The target is the CRISPR-associated endoribonuclease Cas2 from Methylococcaceae.

Here is its sequence: MSHSKTYLICYDIRDPKRLRRVHRVTRDFATQVQFSVFEAALKQAELDELVSQLRDLIDPEVDCIGFYSLTPECQKIQLGKSAALNGLILV

And here is the starting nanobody, numbered sequentially along the chain: QVQLVESGGGLVQAEGSLRLSCLVSGDMSSVRAIGWYRQAPGKQREFVARIYRDGDTDYADSVRGRFTISKDNSKKTLYLQMGSLQPEDTAVYYCRLFGKRSYWGQGTQVTVSS

Structure prediction before any mutation:
């Protein structure tokens, strides 16, 4: 039985070309919450695949990507408009 | 559902050239990119080159200027033209499809003698 965990994914990519590619990959695995911020429910194998694809896209000298596991009990407060999520509301 | 078959590996002298091929079969509708990785004995598998659906390319710094990736969509074939080969390029070369999951070929051996 595979178990999914919720992850918050945040990145700061210094080059427009690399940013576009990181965004395209991340969209396959996650739902966008804000610019450069995504939330995903991922099994371990899916997380490993995402990390593998993103590692090959970034320049580790200047770019960063963070993955933060969220507990089911985490409090979420979101003010203002959901960025590019078009009707998805995170509580 | 997707299969990848590499070919074109072999033994070549330093400063020589070799062209690898990767034949793709199956449904490619969700594929973003396809590329090459390599694994030398005792080392981790490393990225070599990738070509995207729109024709844009990425290369590892170690091969930039020496290797050229290309594709022929009508033949469903990915190519890696390798020039100025050095002994350090000796490895098993793998084709990889990129999408929501990766598909890998079995690999083809490239050996560069000094």

Every structure and outcome we discuss is a computed prediction, and none has been measured.

## Trial 1

We begin with R32P+D56P+D58Y. In the binder's CDR1 loop, R32 rests against target V25 and D28, forms a salt bridge with D28 and hydrogen-bonds to Q53. In CDR2, binder D56 pairs with target R20 and R21, and binder D58 with R21.

The call on predicted binding: weakened relative to the starting design. No reliable pose emerges, so we have no new contacts to inspect. Prolines restrict the backbone, and these two may distort the loops.

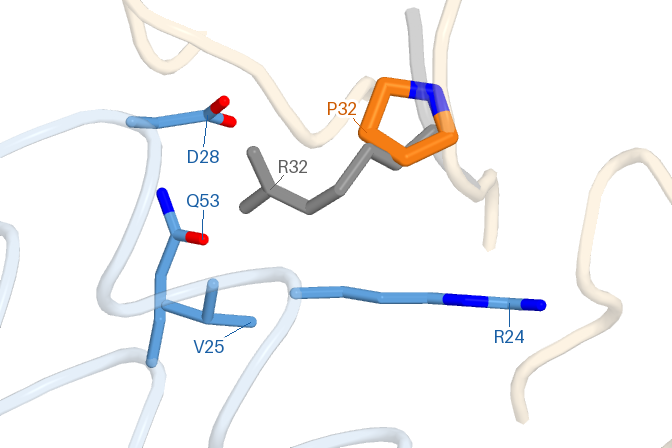
R32P is overlaid on the earlier pose near target V25, D28 and Q53, with the old side chain gray, the new one orange and target residues blue. Only one of the repeated predictions is pictured each time, with dashes for its possible hydrogen bonds; the description keeps to bonds found in a majority of the models.

## Trial 2

Next comes D56P+R96L+G99A. Be careful here, because both chains have a D56. The binder's pairs with target R20 and R21. In CDR3, binder R96 forms salt bridges with target E49 and D56, and the G99 backbone hydrogen-bonds to target Q53.

This variant is one to drop, as it is predicted to bind worse. Its placement is uncertain, and we cannot separate the three mutations.

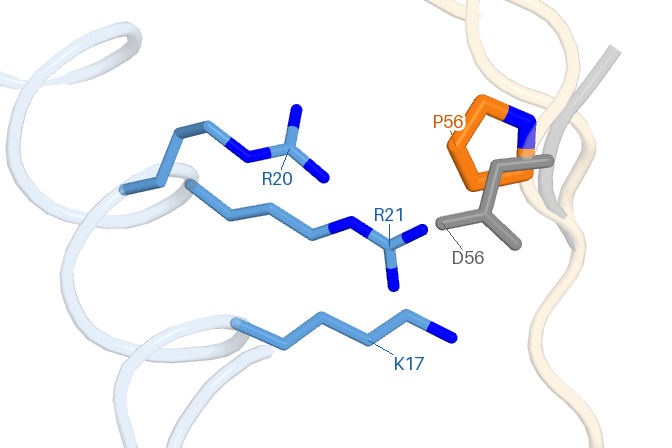
D56P is overlaid on the earlier pose beside target K17, R20 and R21.

## Trial 3

D54L+D56E+D58S changes three CDR2 aspartates. Binder D54 only grazes target R24, while the other two engage the target's R20 and R21 patch.

What happens to predicted binding is that it goes down. There is no dependable pose, but removing two negative charges plausibly makes the loop a poorer match for this positive surface.

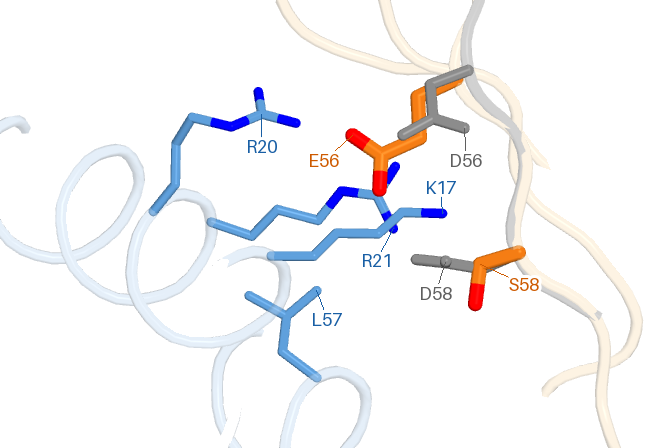
D56E and D58S are placed on the earlier pose near target K17, R20, R21 and L57.

## Trial 4

Now take K100H+S102I in CDR3. Binder K100 brushes target D28, F29 and E49, and binder S102 hydrogen-bonds to that E49 through both backbone and side chain.

If the binder takes these mutations, its complex is expected to form less readily. The geometry is unresolved, though isoleucine's lack of a hydroxyl for target E49 could contribute.

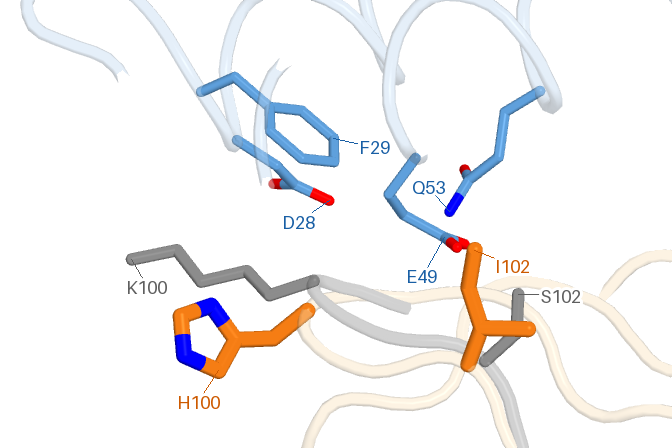
K100H and S102I are overlaid on the earlier pose near target D28, F29, E49 and Q53.

## Trial 5

D56W+S102K replaces the binder aspartate facing target R20 and R21, along with the serine that holds target E49.

Our computed verdict is weaker binding than the best design so far. Lysine beside a glutamate sounds attractive, but it may not reproduce serine's short-range hydrogen bond. Without a trustworthy pose, that remains a guess.

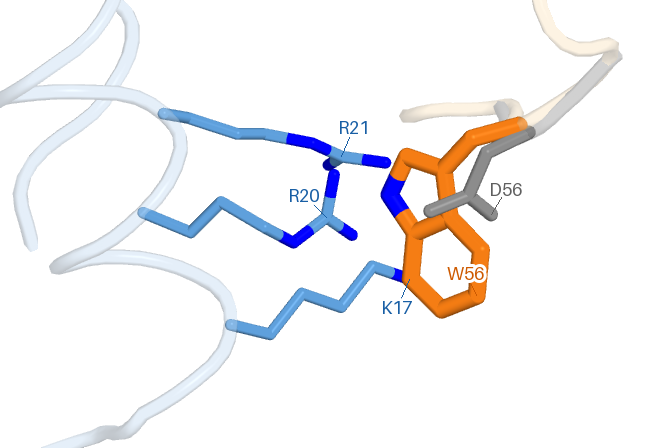
D56W is set on the earlier pose beside target K17, R20 and R21.

## Trial 6

With D54N+D56P+D58R we return to the binder's three aspartates, the first skimming target R24 and the others pairing with the target's R20 and R21 patch.

We drop this variant, since its modelled binding is worse. It finds no clear orientation. One likely difficulty is that position 58 now offers a positive charge to target R21.

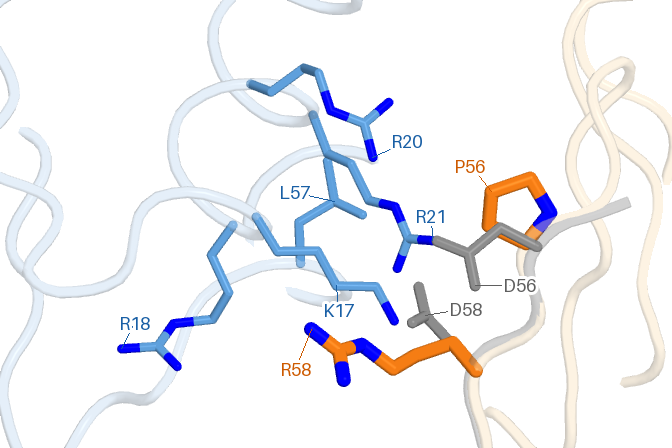
D58R and D56P are overlaid on the earlier pose near target K17, R18, R20 and R21.

## Trial 7

R32W+D56E+S102E involves all three loops. Binder R32 contacts target V25, D28 and Q53, binder D56 meets target R20 and R21, and binder S102 holds target E49.

Predicted binding goes down, with no convincing pose. Glutamate at 102 would face another glutamate, so repulsion is a reasonable suspect.

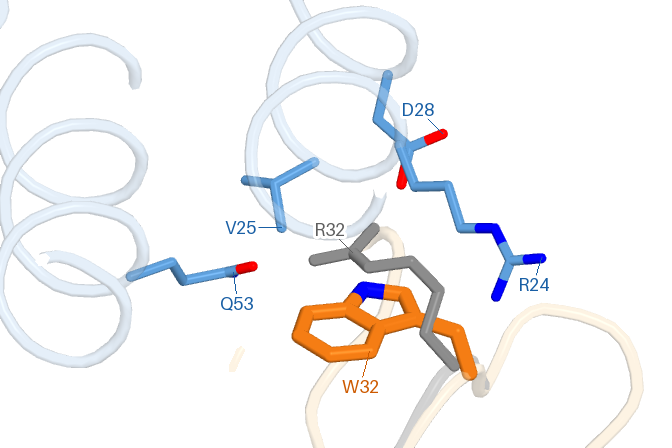
R32W is placed on the earlier pose near target R24, V25, D28 and Q53.

## Trial 8

Consider R50S+F98Y. Binder R50, in CDR2, lightly touches target D56 and L57, while F98, in CDR3, leans on target Q53.

With these mutations, the complex is predicted to form less readily. The new arrangement is uncertain, and the old contacts do not explain the loss.

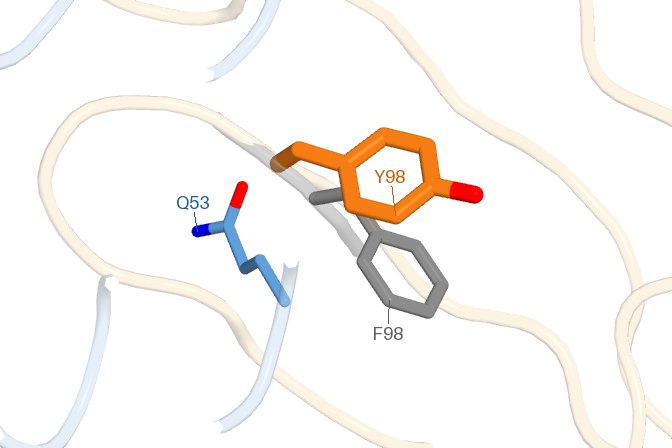
F98Y is shown beside target Q53.

## Trial 9

In Y52P+G99I, we replace a CDR2 ring lying against target R21 and the glycine whose backbone bonds to target Q53.

The binding prediction: weakened relative to the best design so far, which is still the starting nanobody. No pose is well defined. Proline may cost both the ring's contact and the loop's shape, and branched isoleucine may fit poorly.

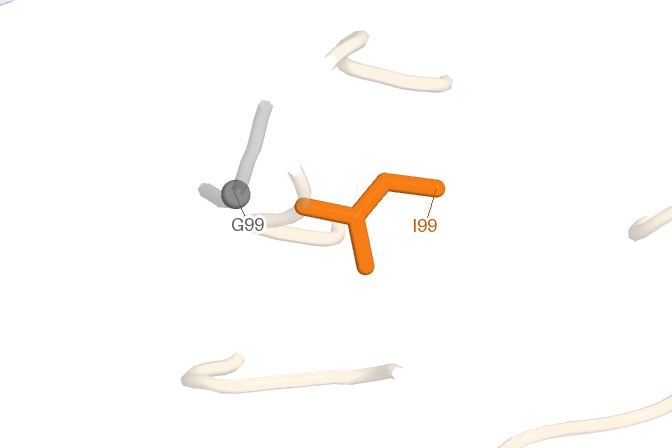
G99I is shown with no target residue close enough to draw.

## Trial 10

Next is A33Y+Y52F+K100R. Binder A33, in CDR1, has no steady contact. Binder Y52 lies against target R21, and binder K100 grazes target D28, F29 and E49.

This variant is a keeper, predicted to bind better, and all three mutations carry forward. Binder Y33 hydrogen-bonds to target D56 and covers L57, while F52 stays against target R21. Binder R100 rests on target F29 and pairs with E46. Elsewhere, binder R50 gains a salt bridge to target D56, and binder R96 loses its bridges. The longer reach at 33 and 100 probably helps, though neither is tested alone.

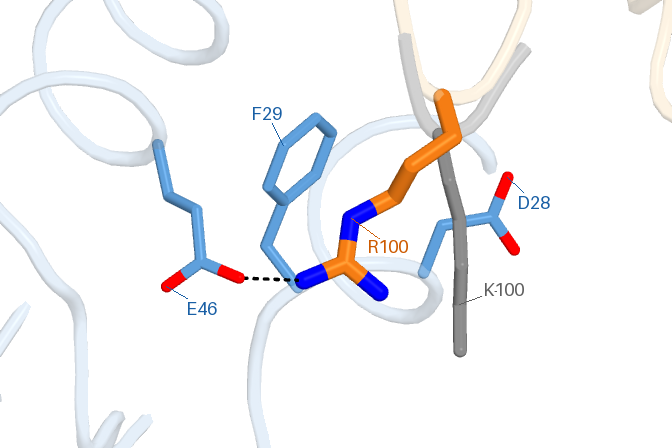
K100R is shown with target D28, F29 and E46.

## Trial 11

R96K+F98V changes two CDR3 residues. At this point binder R96 hydrogen-bonds to target S52, and binder F98 lies against target Q53 and D56.

What happens to computed binding is that it goes up, so we keep both mutations. Binder K96 forms a salt bridge with target D56, and V98 still touches target Q53. Some packing is lost, including binder R100 against target F29, but the restored charge pair may outweigh that.

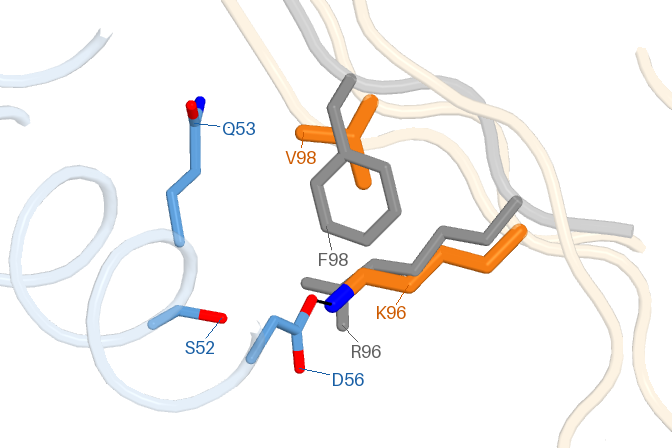
F98V and R96K are shown with target S52, Q53 and D56.

## Trial 12

Now Y33W+D56G+G99D. Binder Y33 contacts target D56 and L57, binder D56 currently pairs with target K17 and R21, and the G99 backbone bonds to target Q53.

If the binder undergoes these changes, its complex is expected to form about as readily, so we leave them behind. Binder W33 spreads across target V25, Q53, D56 and L57 but gives up tyrosine's hydrogen bond. Binder G56 loses the salt bridges, D99 keeps the backbone bond, and R100 regains target F29 and E46. The gains and losses may simply cancel.

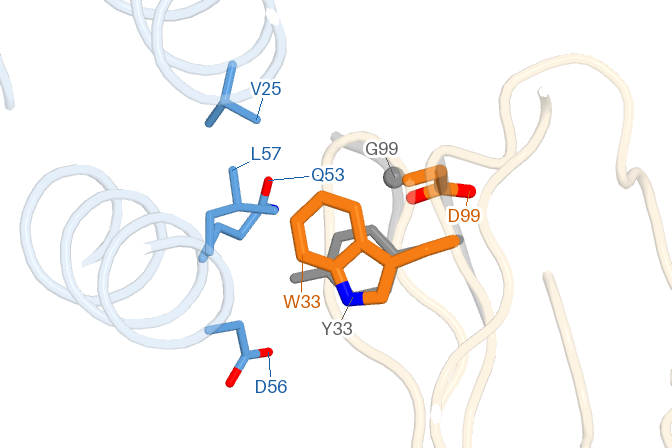
Y33W and G99D are shown with target V25, Q53, D56 and L57.

## Trial 13

Y33H+R100W+S102D replaces the binder's tyrosine on target D56 and L57, its arginine loosely touching target F29, E49 and Q53, and its serine bonded to E49.

The call on modelled binding: greatly weakened relative to the best design so far. We get no reliable structure. Aspartate at 102 may repel target E49, and histidine may fall short of tyrosine's contacts.

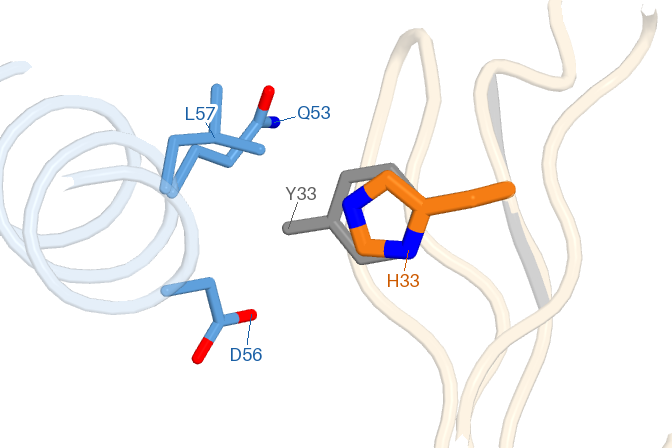
Y33H is overlaid on the earlier pose near target Q53, D56 and L57.

## Trial 14

Y33D+R100Q revisits two of those binder residues, the ring bonded to target D56 and the arginine skimming target F29.

This variant is dropped, with far worse predicted binding and no settled pose. Aspartate at 33 would remove the ring from target L57 and bring negative charge toward target D56, which could explain much of the damage.

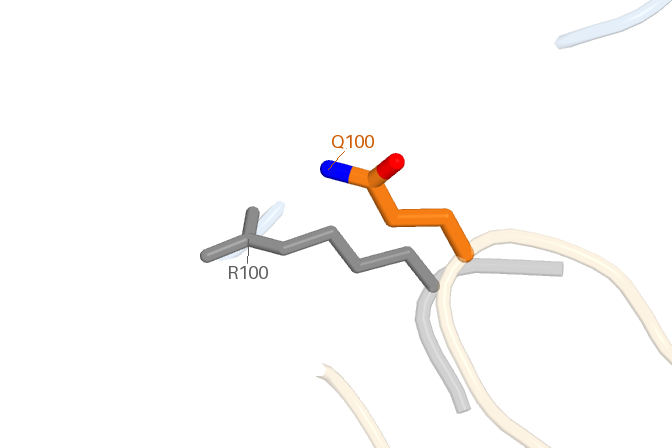
R100Q is shown with no target residue near enough to include.

## Trial 15

Take R32Y+G99K+S102T. Binder R32 has its salt bridge to target D28 and contacts with V25 and Q53. Binder G99 and S102 hydrogen-bond to target Q53 and E49, respectively.

Predicted binding goes up sharply, and we carry all three forward. Binder Y32 lies across target R24, V25 and D28, hydrogen-bonding to D28. Binder K99 and T102 preserve their predecessors' bonds. Elsewhere, binder D54 pairs with target R20 and R100 returns to target F29, although binder Y37 loses its bond to target D56 and binder R50 nears the like-charged target R21. The new ring's broad fit is an appealing explanation, but the gain belongs to the trio.

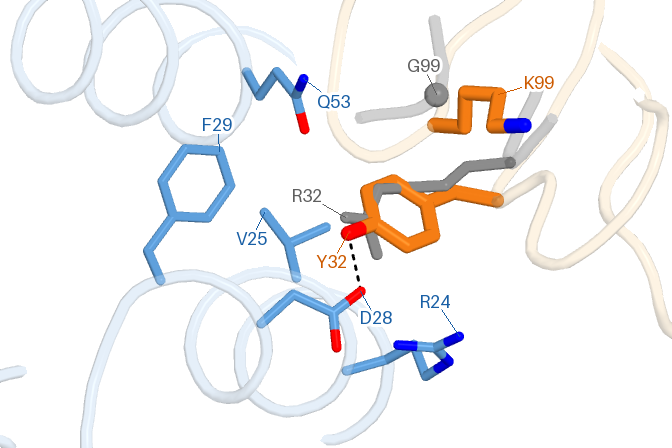
R32Y and G99K are shown with target R24, V25, D28, F29 and Q53.

## Trial 16

Y32D+K96R+T102A changes that ring on target R24, V25 and D28, the lysine paired with target D56, and the threonine holding target E49.

With these mutations, the complex is predicted to form far less readily, and its geometry is unclear. Aspartate may repel target D28, while alanine has no hydroxyl to offer target E49.

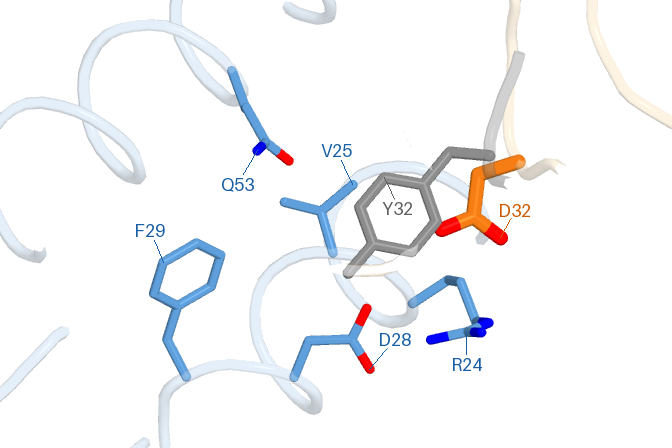
Y32D is shown with target R24, V25, D28, F29 and Q53.

## Trial 17

Y33K+F52H swaps two aromatic residues. Binder Y33 hydrogen-bonds to target D56, binder F52 rests on target R21, and both touch target L57.

The computed verdict is much weaker binding than the best design so far. There is no dependable pose, but these more polar replacements probably make poor neighbours for the target's leucine.

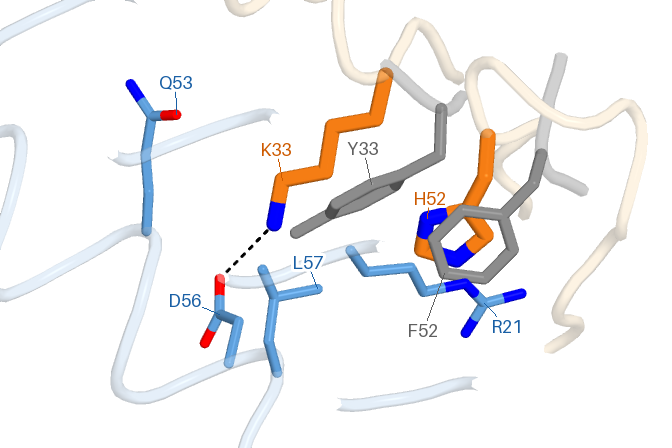
F52H and Y33K are shown with target R21, Q53, D56 and L57.

## Trial 18

In F52Y+V98S, we change the binder's phenylalanine against target R21 and L57 and its valine against target Q53.

This variant is one to drop, as it is expected to bind worse. Binder Y52 keeps the same partners, and S98 hydrogen-bonds to target Q53. Binder D54 switches from target R20 to R21, while binder D58 loses its bridge to R21. The new hydrogen bond may not repay the lost valine packing and charge pair.

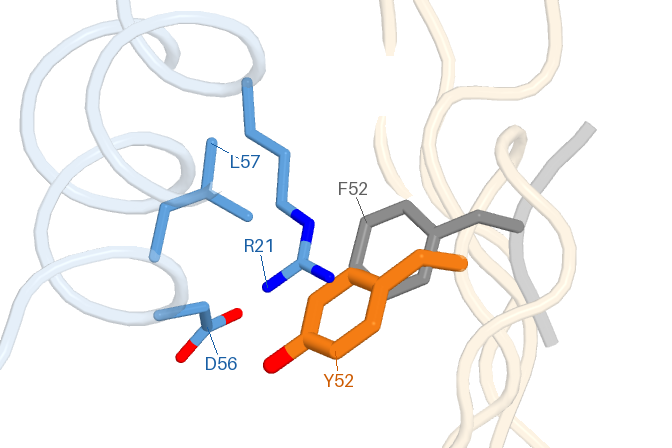
F52Y is shown with target R21, D56 and L57.

## What the target asks of a binder

The best design overall comes from trial 15 and is predicted to bind far better than the start, with moderate confidence in its interface. It carries R32Y+A33Y+Y52F+R96K+F98V+G99K+K100R+S102T.

Here is its sequence: QVQLVESGGGLVQAEGSLRLSCLVSGDMSSVYYIGWYRQAPGKQREFVARIFRDGDTDYADSVRGRFTISKDNSKKTLYLQMGSLQPEDTAVYYCKLVKRRTYWGQGTQVTVSS

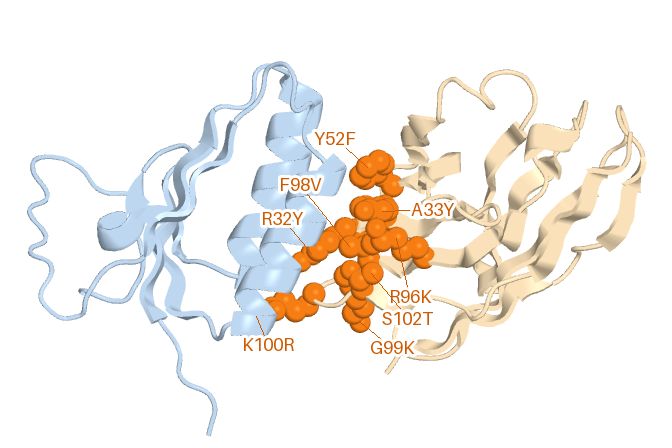
The whole final complex shows the target in pale blue and the binder in pale orange, with side chains that differ from the start as orange spheres.

Because the mutations always come in groups, preferences at single positions are inferences. The predictions favor aromatic residues against the target's helices: tyrosine at binder 32 over target R24, V25 and D28, tyrosine or perhaps tryptophan at 33 by target D56 and L57, and phenylalanine at 52 against target R21 and L57.

Around those rings, they favor matching charges. Binder aspartates 54, 56 and 58 face target K17, R20 and R21, although the one at 56 can be traded away alongside other changes. Lysine at binder 96 meets target D56, and arginine at 100 reaches target E46 and F29. Valine at binder 98 suits target Q53, and a small hydroxyl-bearing residue at 102 suits target E49. Binder 99 works through its backbone and accepts either charge.

The predictions disfavor prolines in these CDR1 and CDR2 positions, stripping several acids from CDR2, and replacing the rings with small polar or charged residues. They also argue against acids at binder 32, 33 and 102, which would face the target's own D28, D56 and E49.